A phenylalanine, its ring set among charged neighbors on a helix, marks the site studied here on a TetR/AcrR family transcriptional regulator from Desulfovibrio. The binder is a helical miniprotein of 65 residues. All structures are modeled, so every effect on binding is a prediction.

Target: MPRPSRKIAIMQAAARLFAAKGYNAVSVRDIAAEMELTPASLYYYFPDKETLYRQTLVMVFTGVQSAFKAPQGTTGIEKMECLIRNVVTYCCGNPIFTRLLLRELNEGLEERLHFLADSVFATLHENFIKILAQYGIRDTERIMESIESSLIGYLQLSRVSHSLRHYAGHPLTAAVIAERICAQIRRELQP

Starting binder: MSEREREKQEEAERLMARADKAMAEILRISAMGDGERLSPENRKRMKELAAEYHELFQRMLALMQ

A model of the two together, with the target as the first chain:
Amino acid sequence: MPRPSRKIAIMQAAARLFAAKGYNAVSVRDIAAEMELTPASLYYYFPDKETLYRQTLVMVFTGVQSAFKAPQGTTGIEKMECLIRNVVTYCCGNPIFTRLLLRELNEGLEERLHFLADSVFATLHENFIKILAQYGIRDTERIMESIESSLIGYLQLSRVSHSLRHYAGHPLTAAVIAERICAQIRRELQP
Amino acid sequence: MSEREREKQEEAERLMARADKAMAEILRISAMGDGERLSPENRKRMKELAAEYHELFQRMLALMQ
Repeated sequence: MPRPSRKIAIMQAAARLFAAKGYNAVSVRDIAAEMELTPASLYYYFPDKETLYRQTLVMVFTGVQSAFKAPQGTTGIEKMECLIRNVVTYCCGNPIFTRLLLRELNEGLEERLHFLADSVFATLHENFIKILAQYGIRDTERIMESIESSLIGYLQLSRVSHSLRHYAGHPLTAAVIAERICAQIRRELQP
Repeated sequence: MSEREREKQEEAERLMARADKAMAEILRISAMGDGERLSPENRKRMKELAAEYHELFQRMLALMQ
């Protein structure tokens, strides 16, 4: 039986390498070397690179659910804003998560995007919508789409924002991103 | 401490085994699609398996802390 702690460590090393270099530039040998394993030992855990990559992505993307815990606030809108801040903080504080997400959204093969949609994204999306509904937020599908598109846009911009904003402004911190998204959503929720 | 740690390790191993089983089925169903969208039945099963995997993995990580 493969040891669970070793399997997780292999996926964590794979996540670092895939985030840094992209899928095509990383080999099973690279990951095995990082773990001080032979390639044969790594194949004992994962039959091929695509399988390792898909499992790694599911593991990494499910991690954002730790940010879904019960937020602070007295009103539904306050609870939603806390939840948005928690998610933004998670993404900004977990660059491997963010880099892999953006790589797949921008460059992912159609087959892998369908796999991710079915195996992890739909579940995350639905869980977030259920939480918003529990807080009394109406029109949850539209609101969630607004949150998602704004977050992705800010995460993409943050990759270059220091260079752009250094010459013209300030960097997009987690706090700035969260406030801008919350302000936008508050306006969208006004009757 | 070492006894409680052993019990946490054993439970984490049981959770990982169940998560691996769910993941194996997720991967099998995905391979049936071969670049096309899954049938409604397989999408529903995929959703159930993904939810199971997420729950098991989170419980396992909590024990490893």

Each step makes substitutions in the binder and compares the variant with the running best, initially the starting design.

Q: In the binder's first helix, D20 forms a salt bridge with target K7, and M23 rests against target Q55 and V58. Could D20->N + M23->Y cost the binder some of its predicted grip?

A: Yes, the predicted grip loosens drastically, and the pair is dropped. No reliable bound arrangement emerges. Asparagine removes the charge facing K7 and tyrosine may crowd V58, but this step cannot separate the two effects.

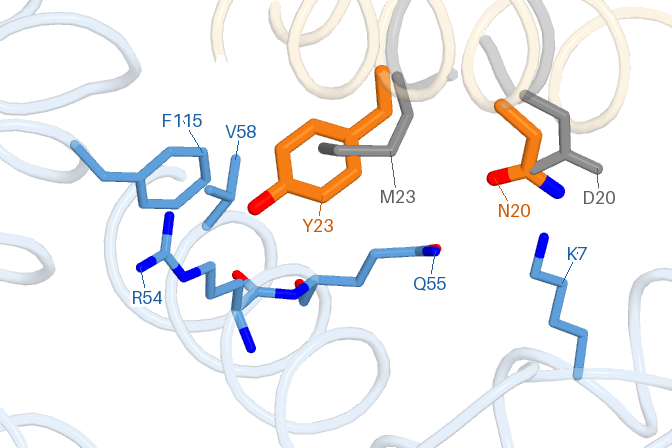
D20->N + M23->Y overlaid on the earlier pose near target K7, Q55 and V58, with old side chains gray, new ones orange and target residues blue. These views use one predicted model apiece and draw its polar contacts as dashes; the description keeps to bonds found in a majority of the models.

Q: Binder L27, farther along that helix, lies against target R54 and F115. Tag the prediction for L27->W: better, worse or tie.

A: Better, and it becomes the running best. Tryptophan keeps both partners and adds target V58 and R112. The pose shifts: binder I26, Y53 and H54 pick up target V58, M59 and G63, respectively, while binder S30 leaves F115. The broad indole probably covers the nonpolar surfaces and arginine stems more fully than leucine does.

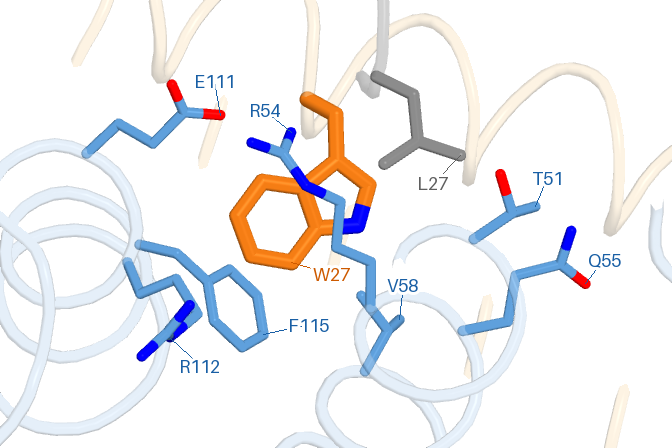
L27->W among target R54, V58, R112 and F115.

Q: Binder A51, in the third helix, only grazes target Q65. Is the A51->K variant predicted to retain less affinity than the running best?

A: No, it is predicted to retain about the same, so alanine stays. Lysine also just brushes Q65, which suggests a peripheral position where a long side chain can turn toward solvent.

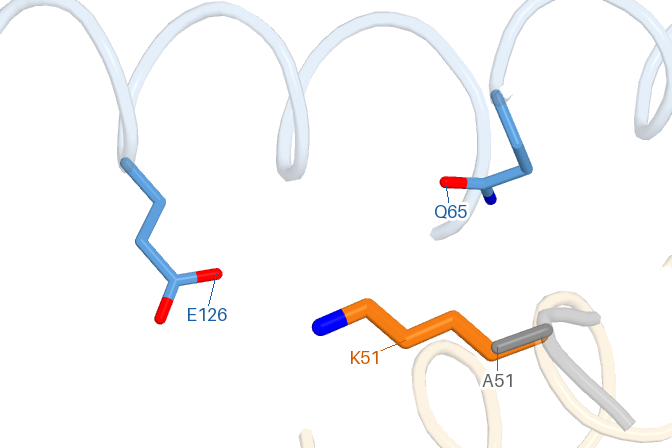
A51->K near target Q65 and E126.

Q: Binder K47, in the third helix, makes a salt bridge with target E126. True or false: K47->R would cost the binder some predicted binding.

A: False; predicted binding is essentially retained, and the running best is unchanged. Arginine preserves the bridge and also touches target A122. Either positive side chain seems to satisfy the glutamate.

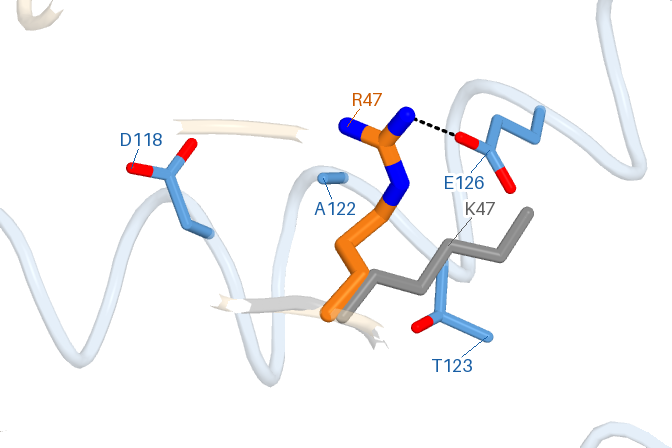
K47->R beside target A122 and E126.

Q: Binder M16, in the first helix, nestles against target P4, K7 and I8. True or false: compared with the running best, M16->F changes predicted binding very little.

A: False; predicted binding deteriorates, and methionine stays. Phenylalanine touches P4 and K7 but loses I8. A flexible chain can probably follow this surface where a rigid ring cannot.

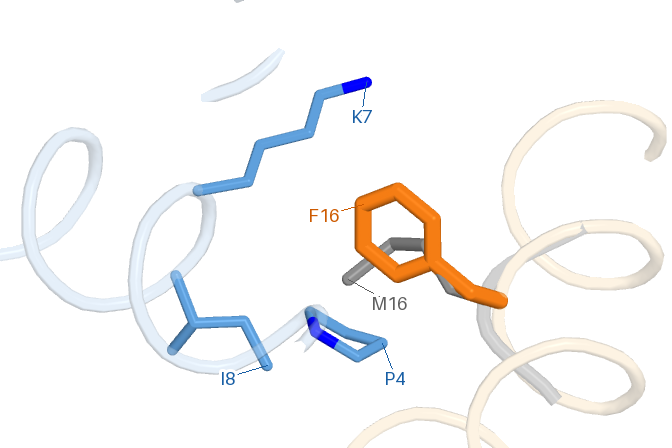
M16->F against target P4, K7 and I8.

Q: Binder D20 still pairs with target K7. Could D20->K weaken the modeled grip?

A: Yes, the modeled grip loosens severely, and aspartate stays. The variant has no dependable placement on the target. Reversing the charge likely turns attraction to K7 into repulsion.

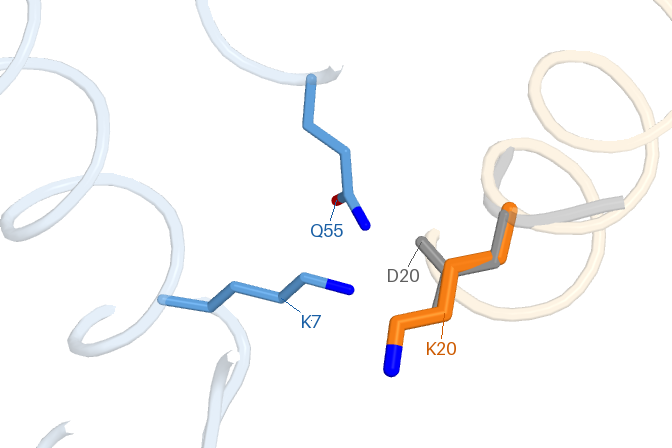
D20->K overlaid on the earlier pose near target K7 and Q55.

Q: Binder D20 bridges to target K7, while binder W27 contacts target R54, V58, R112 and F115. Is D20->E + W27->L predicted to be better, worse or a tie?

A: Worse, so neither is kept. Glutamate maintains the salt bridge, but leucine only skims target R54, Q55 and V58. Given the earlier gain from tryptophan, losing the ring is the likelier cause, although glutamate's own effect is not isolated.

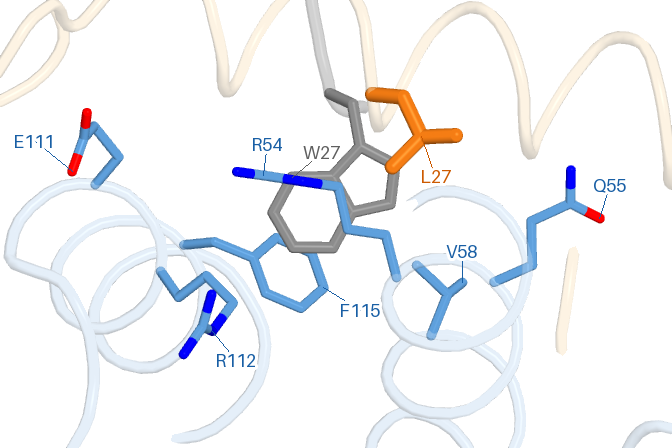
The W27->L substitution near target R54, Q55, V58 and F115.

Q: Binder L61, late in the third helix, touches target I8. Does the L61->K variant retain less predicted affinity than the running best?

A: No, the predicted affinity is much the same, and leucine remains. Lysine makes no lasting contact with the target, so the leucine contact appears dispensable, perhaps because binder M16 also covers I8.

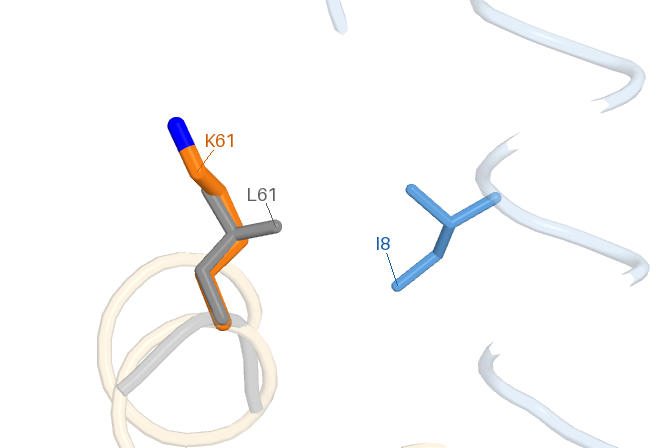
L61->K near target I8.

Q: Binder H54, midway along the third helix, sits against target T62 and G63. True or false: H54->D is expected to cost some binding.

A: False; predicted binding holds about level, and histidine stays. Aspartate keeps T62 and trades G63 for target Q65. This polar patch apparently accepts a compact side chain without needing a ring.

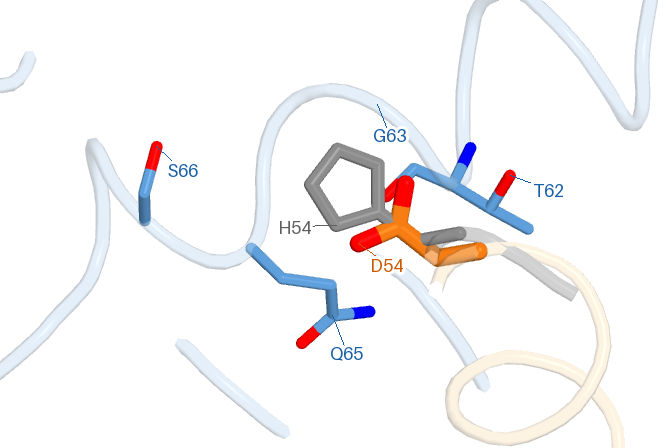
H54->D beside target T62, G63 and Q65.

Q: Binder M64, near the C-terminus, leans on target P4 and S5. True or false: M64->Y changes computed binding very little from the running best.

A: True, and the substitution is not carried forward. Tyrosine keeps both contacts and adds a hydrogen bond to the backbone of S5. At this edge of the interface, the bond may merely replace one with water.

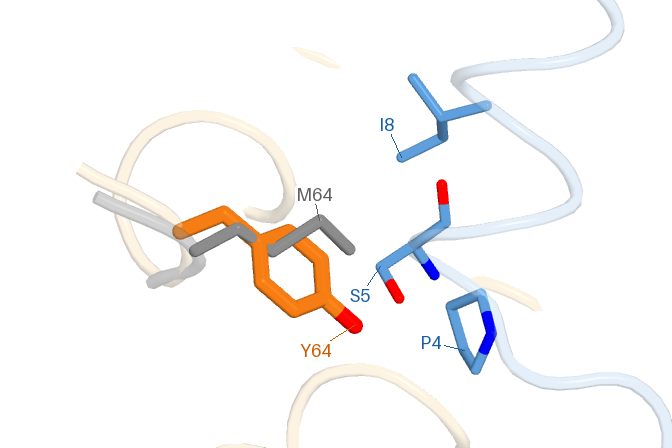
M64->Y beside target P4, S5 and I8.

Q: Binder H54 remains against target T62 and G63. Could H54->R cost some of the predicted grip?

A: Yes, the predicted grip loosens greatly, and arginine is rejected. Modeling yields no convincing complex. Since histidine and aspartate both fit, arginine's length or positive charge may be the obstacle, though no contacts are available to show which.

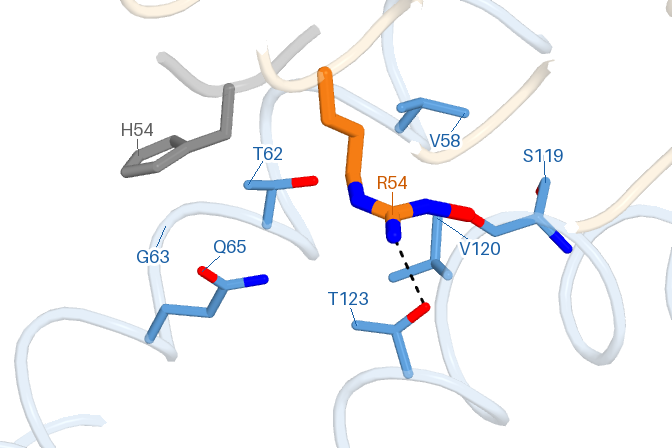
H54->R near target T62, G63, Q65 and S119.

Q: Binder M23, one turn from W27, contacts target Q55 and V58. Tag the M23->S prediction as better, worse or tie.

A: Better, and serine joins tryptophan in the running best. Serine retains only V58, but binder W27 now reaches target L57 and hydrogen-bonds to the backbone of target R54. The smaller residue probably lets the indole settle closer, which would also fit the poor showing of the pair containing bulky tyrosine here.

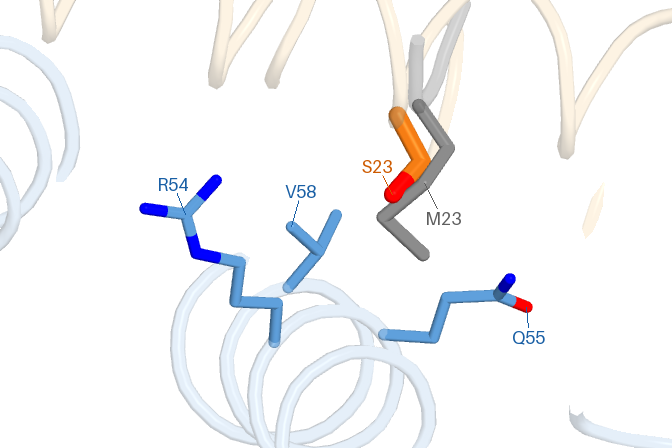
M23->S near target R54, Q55 and V58.

Q: In the third helix, binder A50 lightly touches target T62, Q65 and S119, and binder M64 meets target P4, S5 and I8. Is A50->E + M64->H predicted to retain less affinity than the running best?

A: Yes, far less is predicted, and both are discarded. No trustworthy binding mode is found. Position 64 has already tolerated a ring, so suspicion falls on glutamate, whose charge may be partly buried near target D118. Histidine could still contribute.

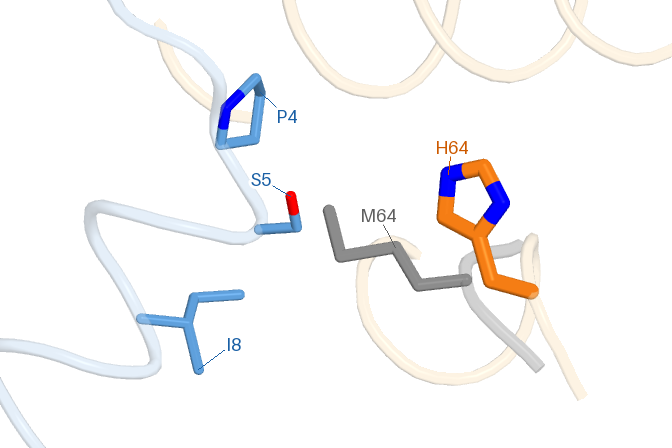
The M64->H substitution overlaid on the earlier pose near target P4, S5 and I8.

Q: Binder F57, in the third helix, lies on target I8 and M59. True or false: F57->R would cost some modeled binding.

A: True, modeled binding falls, and phenylalanine stays. Arginine holds on to M59 but loses I8. Its charged tip is presumably a poor replacement for a ring spanning these hydrophobic side chains.

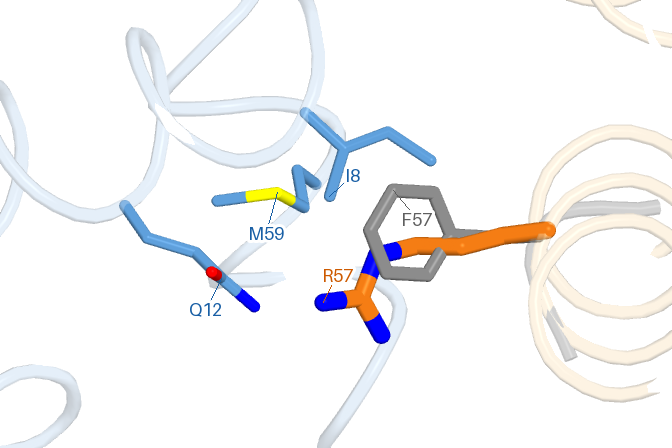
F57->R near target I8, Q12 and M59.

Q: Binder D34, in the second helix, has no persistent target contact, and binder A50 just brushes target T62, Q65 and S119. True or false: D34->E + A50->I changes predicted binding very little from the running best.

A: False; predicted binding improves, and both enter the running best. Isoleucine fits snugly against target T62, Q65, F115 and S119, while E34 stays clear of the target. Binder R37 gains contact with target H114 and a salt bridge to target D118. Meanwhile, binder L38, R43 and M46 lose contacts with H114, D118 and F115, respectively. Filling space with an uncharged side chain at 50 is a plausible cause, but E34 might help indirectly, and neither is tested alone.

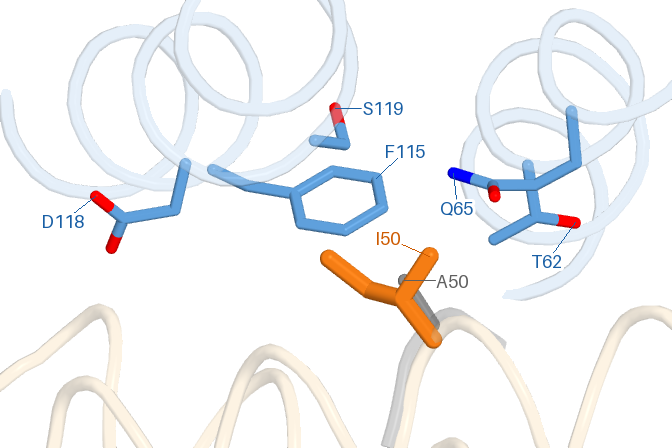
The A50->I substitution among target T62, Q65, F115 and S119.

Q: Binder D20 keeps its salt bridge to target K7 in the running best. Could D20->T cost the binder some of its expected grip?

A: Yes, the predicted grip loosens sharply, and aspartate is retained. The model cannot place this variant with confidence. Threonine is polar but neutral, so the missing negative charge is the likely reason, as it may be for asparagine and lysine.

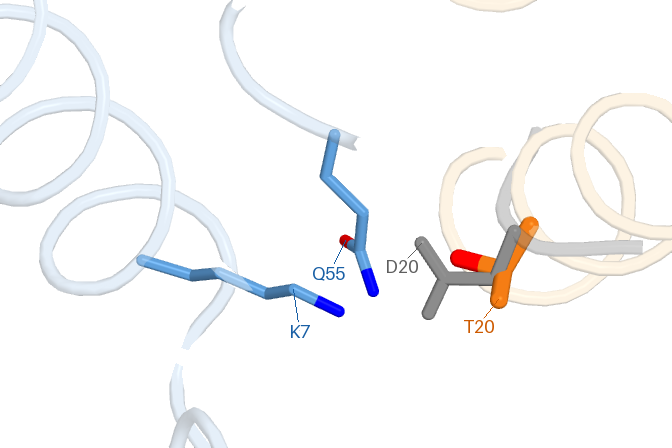
D20->T overlaid on the earlier pose near target K7 and Q55.

The best design overall carries M23->S + L27->W + D34->E + A50->I. It is predicted to bind far better than the start, with a confidently modeled interface.

Final binder: MSEREREKQEEAERLMARADKASAEIWRISAMGEGERLSPENRKRMKELIAEYHELFQRMLALMQ

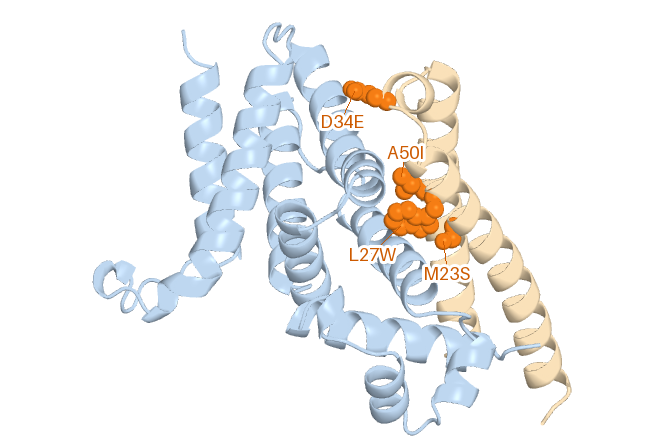
The final complex, with the target pale blue, the binder pale orange and the side chains that differ from the start as orange spheres.

Against this target, the predictions favor a negative charge at binder position 20, facing target K7; every variant without it loses a reliable pose. They favor tryptophan at binder 27, spread across target R54, L57, V58, R112 and F115, with a small neighbor such as serine at binder 23. Around target I8, they prefer flexible methionine at binder 16 and hydrophobic phenylalanine at binder 57. Isoleucine at binder 50 appears to suit the space by target T62 and F115, though that evidence comes from a paired substitution.

Binder 47 pairs with target E126 as either lysine or arginine, and binder 54 accepts histidine or aspartate. Binder positions 51, 61 and 64 tolerate the single substitutions tried, without gain. The predictions argue against phenylalanine at binder 16, arginine at 54 or 57 and, less certainly, tyrosine at 23 or glutamate at 50.